Side-chain changes in a minibinder against VirB7

The target was VirB7, a putative lipoprotein of the bacterial type IV secretion system.

Target sequence: MKKLFIAALAVVALAGCKEEGGAFVGQWKNNAKMPETITVTEASGGYRAVAQIDEDKKGYMNVEVVLKAESDKLLVRDKDGKRALEIAADGKMTSYLRHGKDDTFTKVN

Starting binder sequence: LEEVRREVAKADHIYQAIDYLAEQGARNPAILRGLGVPDDPSLDAEERLYRHYRKRPPTLEDLKRAVRALPQ

Folding the sequences together gives this model.
Amino acid sequence: MKKLFIAALAVVALAGCKEEGGAFVGQWKNNAKMPETITVTEASGGYRAVAQIDEDKKGYMNVEVVLKAESDKLLVRDKDGKRALEIAADGKMTSYLRHGKDDTFTKVN
Amino acid sequence: LEEVRREVAKADHIYQAIDYLAEQGARNPAILRGLGVPDDPSLDAEERLYRHYRKRPPTLEDLKRAVRALPQ
């Protein structure tokens, strides 16, 4: 019980893969007519997002983007720093990867 | 038309290019027609483009080339 909250390195260490972008890791889906799935994984020095549109499992066109954390709520494109994915206070994610769309995603896994 | 070619040339991935073309193609039927996208009155331009390209996905460069080749 003593020294537990400072040694709550358990908090920091248990979140050991926990860096600014850890909340993004997982699978996200929107509720669009042509649904999009965005899968975020950790990668060396950052994150990787793979976007797939439509539920067709026949290998619809995939888009892969390399990302880095700008904050714990914002991933930006590693290439040019443009906004890519943002988590709002309600835990939903906005994707800026598409043109002219402000899609909102819910984490499913 | 020149603006369409220029904006598609800026795309970094195929979703940006296709989304832009869907926006423009909703206003100008000649764009999707020139790209060989089948007309389907039950689908909007976005759905037509994505379903068309899903069958044989182009590279981004192939799509840019097709847009550059659109007639004036």

Nothing was measured experimentally; all structures and binding effects were predicted by computation.

The first variant, I14M, changed a residue in the binder's second helix that rested against the target's Met61. Predicted affinity went down, and the starting design remained the incumbent, the best design so far. The variant could not be placed reliably on the target. Methionine is also hydrophobic, so the loss may have reflected a need for the branched, less flexible shape of isoleucine.

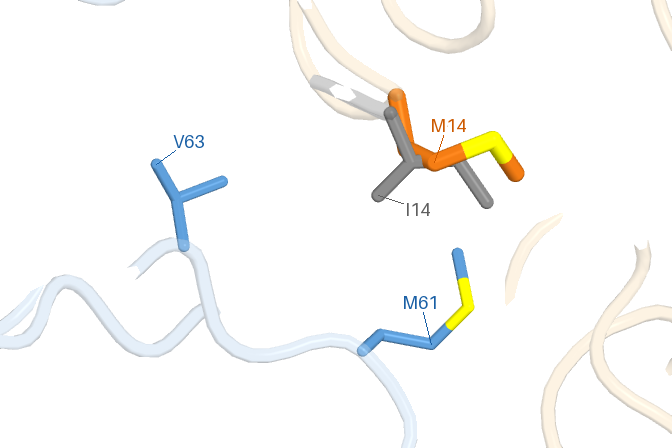
I14M beside target Met61 and Val63, with the old side chain in gray, the new one in orange and target residues in blue. Here and below, any dashes link polar atoms that lie close in one sampled model; a bond that most other predictions lack is treated as absent in the text.

Y15L replaced a tyrosine that lay against the target's Ala51, Ile53, Met61, Val63 and Arg98 and hydrogen-bonded to the backbone of Ala51, Ile53 and Met61. The change shifted modelled binding unfavorably and was set aside. No dependable bound structure emerged. Leucine probably could not fill the space occupied by an aromatic ring, although it also lacked the hydroxyl.

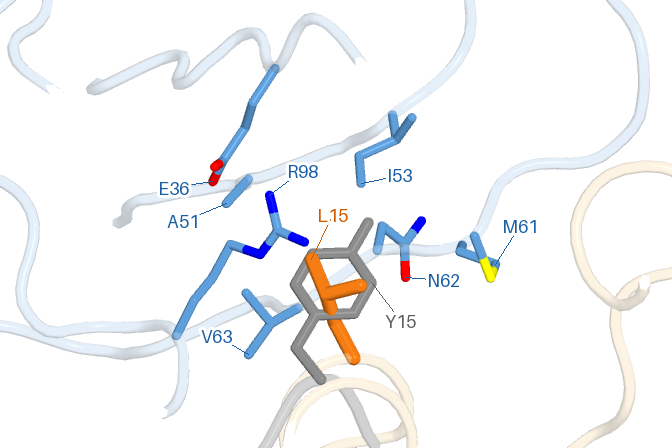
Y15L among target Ala51, Ile53, Met61, Val63 and Arg98.

In the binder's fourth helix, R54N replaced an arginine that formed a salt bridge with target Asp54 and touched target Tyr60. Computed affinity stood above that of the incumbent, and this variant took its place. Asn54 hydrogen-bonded to the backbone of target Met61, and the binder's Gln16 gained a hydrogen bond to the backbone of target Leu97. A short amide fixed to the main chain may have been worth more than a salt bridge made by a long, mobile side chain.

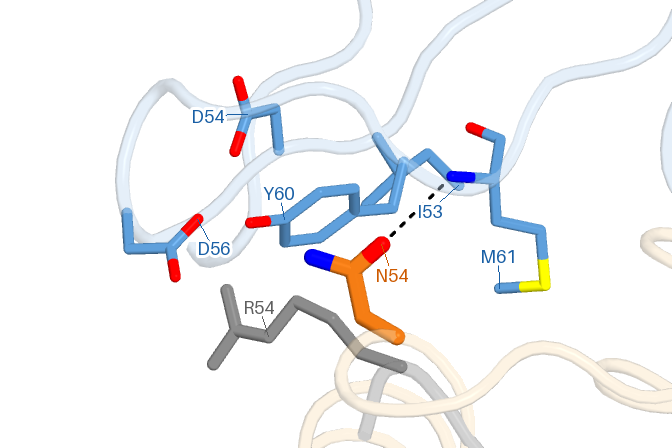
R54N with target Ile53, Asp54, Tyr60 and Met61.

D12Y altered a binder loop aspartate that formed salt bridges with the target's Arg77 and Lys79 while lying near its like-charged Asp80. The change was predicted to be strongly destabilizing for binding and was dropped. The position of the binder became uncertain. Losing the attraction to the basic residues presumably cost more than any relief from the nearby acid.

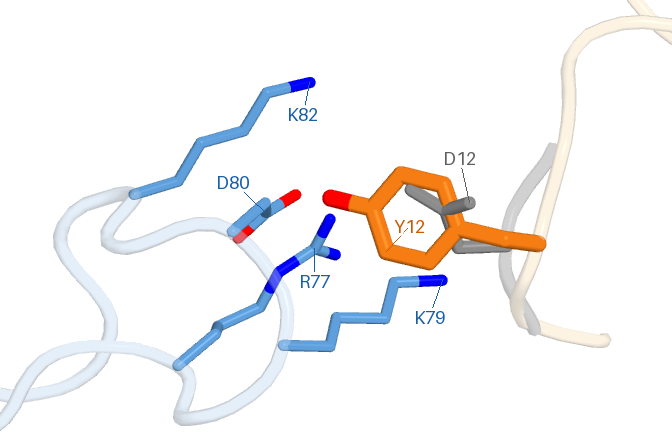
D12Y overlaid on the incumbent's pose, near target Arg77, Lys79 and Asp80.

P57Y changed a binder loop proline that sat against the target's Tyr60 and Met61. Expected affinity fell sharply, so proline stayed. Tyr57 only grazed target Gly59, and a new hydrogen bond from binder Tyr50 to target Arg98 did not compensate. The compact proline ring probably supplied both a close fit and a stiffer loop.

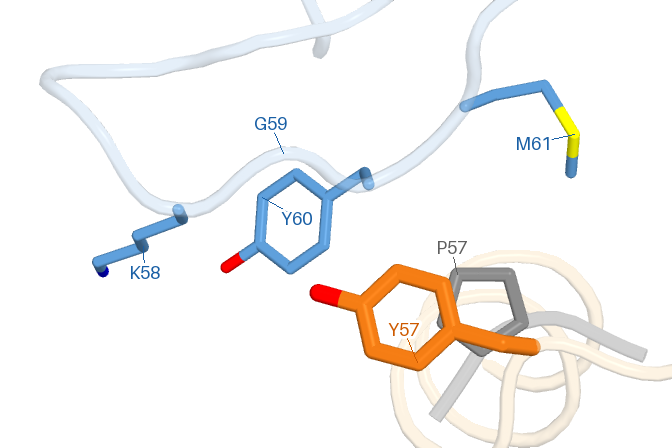
P57Y beside target Gly59, Tyr60 and Met61.

Y50W enlarged a ring in the fourth helix that contacted the target's Met34, Ile53 and Met61. Placed in the incumbent, it shifted predicted binding very unfavorably and was not kept. Trp50 touched the same residues, while binder Tyr15 gained contact with target Arg98 and binder Gln16 lost its hydrogen bond to target Leu97. These small differences did not readily explain so large a loss, though the bulkier ring may have nudged the binder out of its best position.

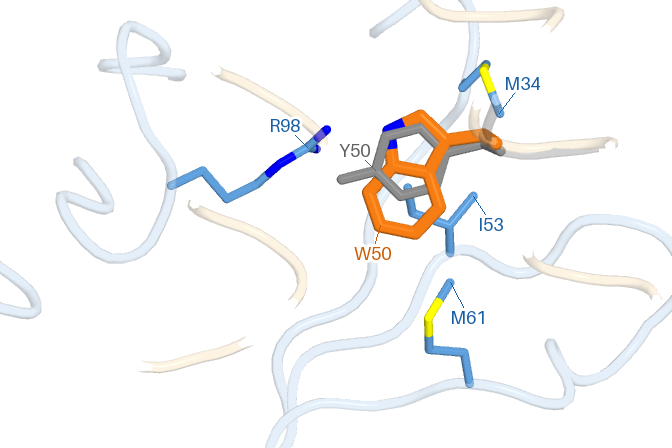
Y50W with target Met34, Ile53, Met61 and Arg98.

D19K reversed a charge in the second helix. Asp19 lay against the target's Arg98, His99 and Lys101, making a salt bridge with Arg98 and a hydrogen bond to the backbone of His99. Modelled affinity stood far below that of the incumbent, which was retained. The complex could not be predicted with confidence, plausibly because lysine brought a positive charge to an already basic loop.

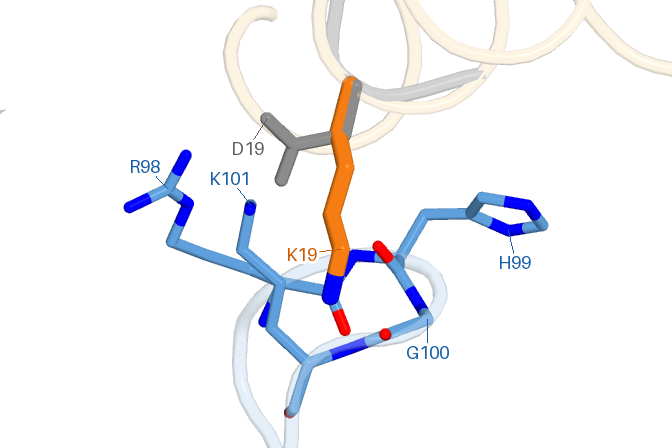
D19K superimposed on the incumbent's pose, beside target Arg98, His99 and Lys101.

E47D shortened a fourth-helix glutamate that touched the target's Lys33 and Met34 and paired with the charge of Lys33. The computed effect on binding was severely destabilizing, and glutamate was kept. No reliable binding arrangement was found. Since the charge was unchanged, the likely causes were the shorter reach of aspartate and its weaker tendency to form a helix.

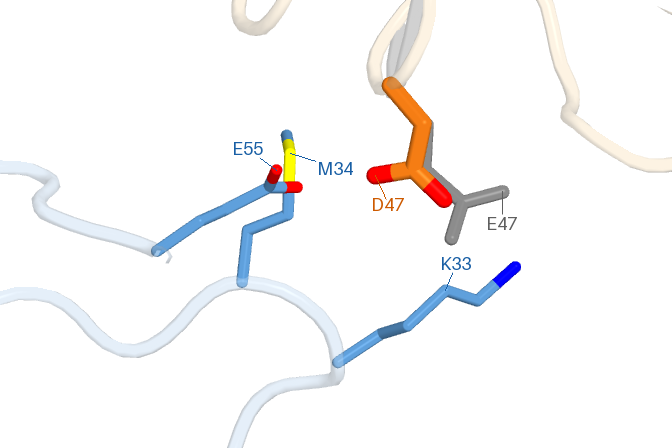
E47D laid over the incumbent's pose, near target Lys33 and Met34.

D19Q put a neutral amide in place of the aspartate that engaged target Arg98 and His99. Predicted affinity dropped steeply, leaving the incumbent in place. The new contacts could not be assigned with any certainty. Glutamine can hydrogen-bond and adds no positive charge, which suggested that repulsion alone had not explained the lysine result, and that the negative charge or short length of aspartate mattered.

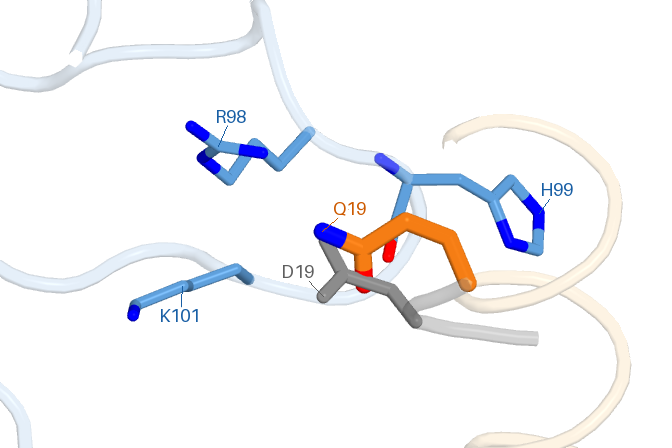
D19Q with target Arg98, His99 and Lys101.

Y20Q removed a ring in the second helix whose only partner was target His99. This shifted modelled binding heavily for the worse, and the change was discarded. The variant had no well-defined placement on the target. A flat aromatic face can pack broadly against histidine, and a flexible amide was probably a poor substitute.

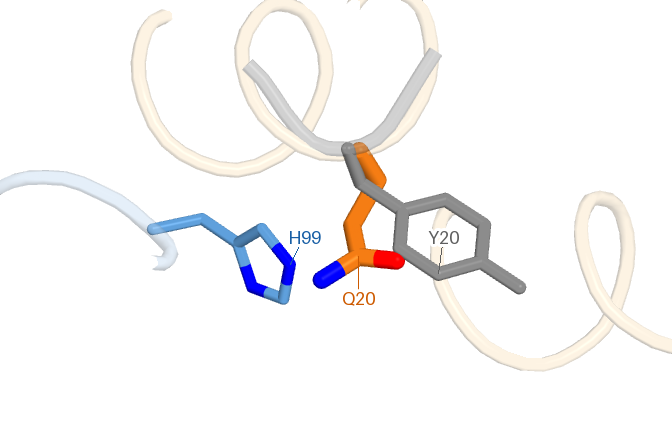
Y20Q overlaid on the incumbent's pose, next to target His99.

D19Y introduced an aromatic ring where aspartate had met the target's Arg98, His99 and Lys101. Expected affinity lay far beneath the incumbent's, so Asp19 remained. The calculation gave no trustworthy complex. Although tyrosine can stack with arginine or histidine, any such contact apparently could not replace those of a small carboxylate.

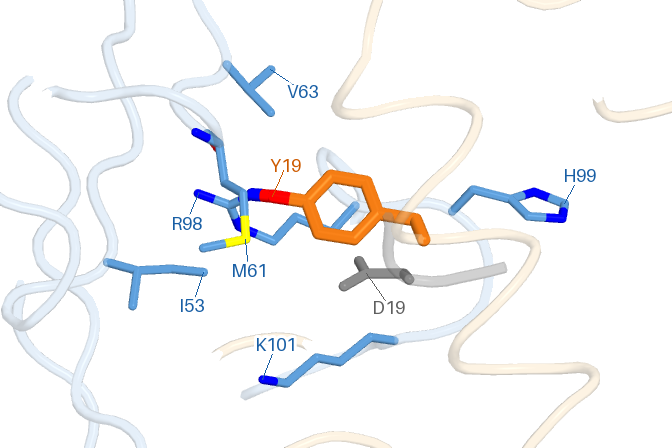
D19Y with target residues including Met61, Arg98, His99 and Lys101.

D19R exchanged the same aspartate, the salt-bridge partner of target Arg98, for arginine. It was predicted to destabilize binding greatly and was not carried forward. The bound arrangement was again unresolved. The results for basic, neutral and aromatic replacements together pointed to a need for a short acidic side chain here.

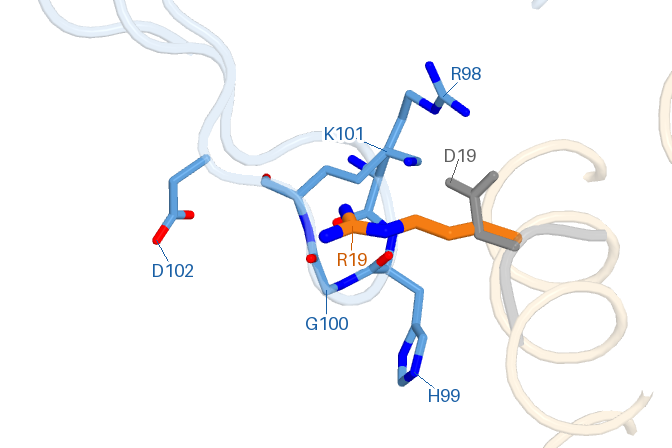
D19R superimposed on the incumbent's pose, near target Arg98, His99, Lys101 and Asp102.

E46I replaced a fourth-helix glutamate that touched target Met34 and formed salt bridges with target Arg98 and Lys101. Computed affinity went down by a wide margin, and the incumbent held. No convincing model of the complex resulted. Isoleucine might suit a neighboring methionine, but it could not pair with the basic residues, which was probably the more important role of Glu46.

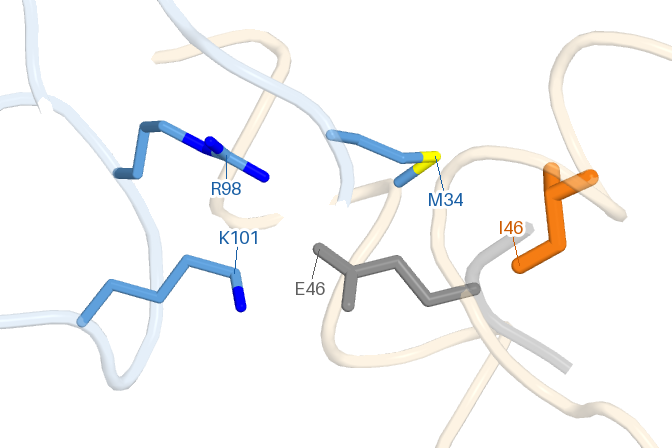
E46I laid over the incumbent's pose, with target Met34, Arg98 and Lys101.

Y15F removed the hydroxyl from Tyr15. In the incumbent, this residue contacted the target's Ala51, Gln52, Ile53, Met61, Asn62 and Val63 and hydrogen-bonded to the backbone of Ile53 and Met61. The change shifted predicted binding favorably and was carried forward with R54N. Phe15 gave up the hydrogen bonds but kept all the packing partners and added target Arg98. Set beside the leucine result, this implied that the ring was the valuable part, and that burying a hydroxyl in this largely nonpolar site cost more than its bonds repaid.

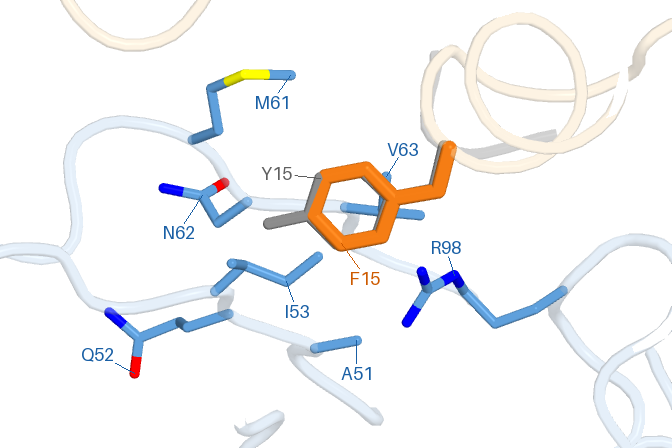
Y15F among target Ala51, Ile53, Met61, Val63 and Arg98.

D62A changed an aspartate in the binder's fifth helix that had no lasting contact with the target. Modelled affinity stood above the incumbent's, and the change was adopted. Ala62 made no persistent contact either, so the interface did not explain the gain. Alanine may have steadied the helix, or the removal of a charge may have helped indirectly.

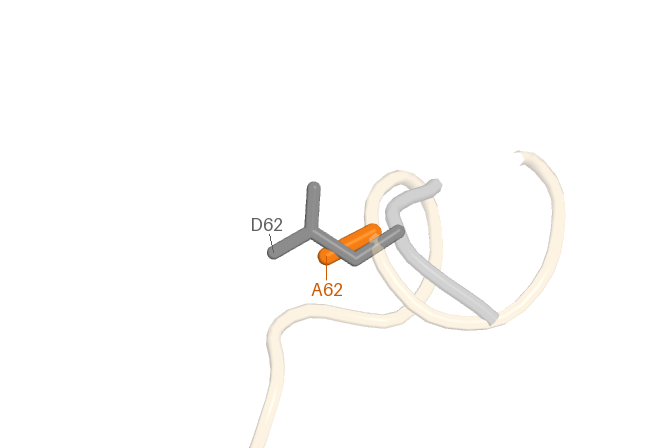
D62A on the binder, with no target residue near enough to be drawn.

F15K placed a charged chain where the phenyl ring had nestled among target residues including Ala51, Ile53, Met61, Val63 and Arg98. The prediction was a large destabilization of binding, and Phe15 was retained. The variant could not be confidently positioned. Lysine would both forfeit the ring's packing and put a positive charge in a nonpolar site bordered by arginine, a likely reason for the loss.

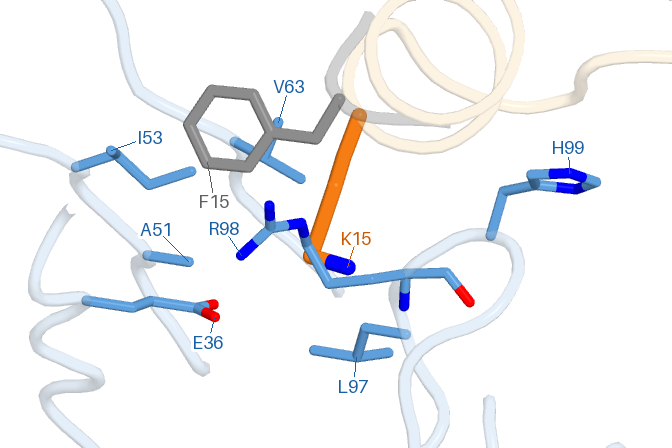
F15K overlaid on the incumbent's pose, among target Ala51, Ile53, Val63 and Arg98.

D12K reversed the charge of the loop aspartate, which now lay against target Arg77 in a salt bridge and was still close to target Asp80. Predicted affinity fell a long way, and the incumbent was unchanged. The structure was too uncertain to show whether lysine reached Asp80. As with tyrosine, the result suggested that this mostly basic patch favored an acidic partner.

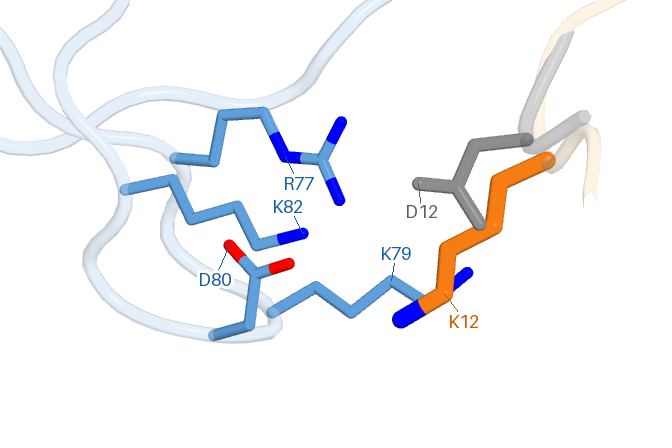
D12K superimposed on the incumbent's pose, near target Arg77, Lys79, Asp80 and Lys82.

The best design of the series was R54N+Y15F+D62A. Its predicted binding was far better than that of the starting design, and its interface was modelled with confidence.

Final binder sequence: LEEVRREVAKADHIFQAIDYLAEQGARNPAILRGLGVPDDPSLDAEERLYRHYNKRPPTLEALKRAVRALPQ

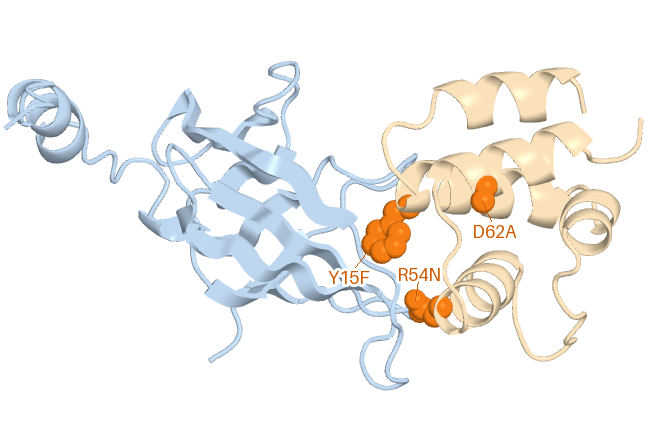
The whole final complex, with the target in pale blue, the binder in pale orange and the side chains of R54N+Y15F+D62A as orange spheres.

The predictions favored a binder with a closely fitted hydrophobic center. At binder position 15, an aromatic ring covered the target's Ala51, Ile53, Met61 and Val63, with phenylalanine preferred to tyrosine and tyrosine to leucine. The binder's Ile14, Ile18, Tyr50, Tyr53 and Pro57 gathered around target Met61, and its Tyr20 offered a ring to target His99. At binder position 54, a short amide bonded to the target backbone was preferred to arginine, and away from the interface alanine was preferred to aspartate at position 62.

Around that center, the predictions favored acidic side chains facing the target's basic residues: binder Asp12 toward target Arg77, binder Asp19 and Glu46 toward the loop bearing Arg98 and Lys101, and binder Glu47, at its full length, beside target Lys33. The changes to avoid were neutralizing or reversing the acids at positions 12, 19 and 46, shortening Glu47, removing the ring at position 15 or 20, and putting larger or more flexible side chains at positions 14, 50 and 57.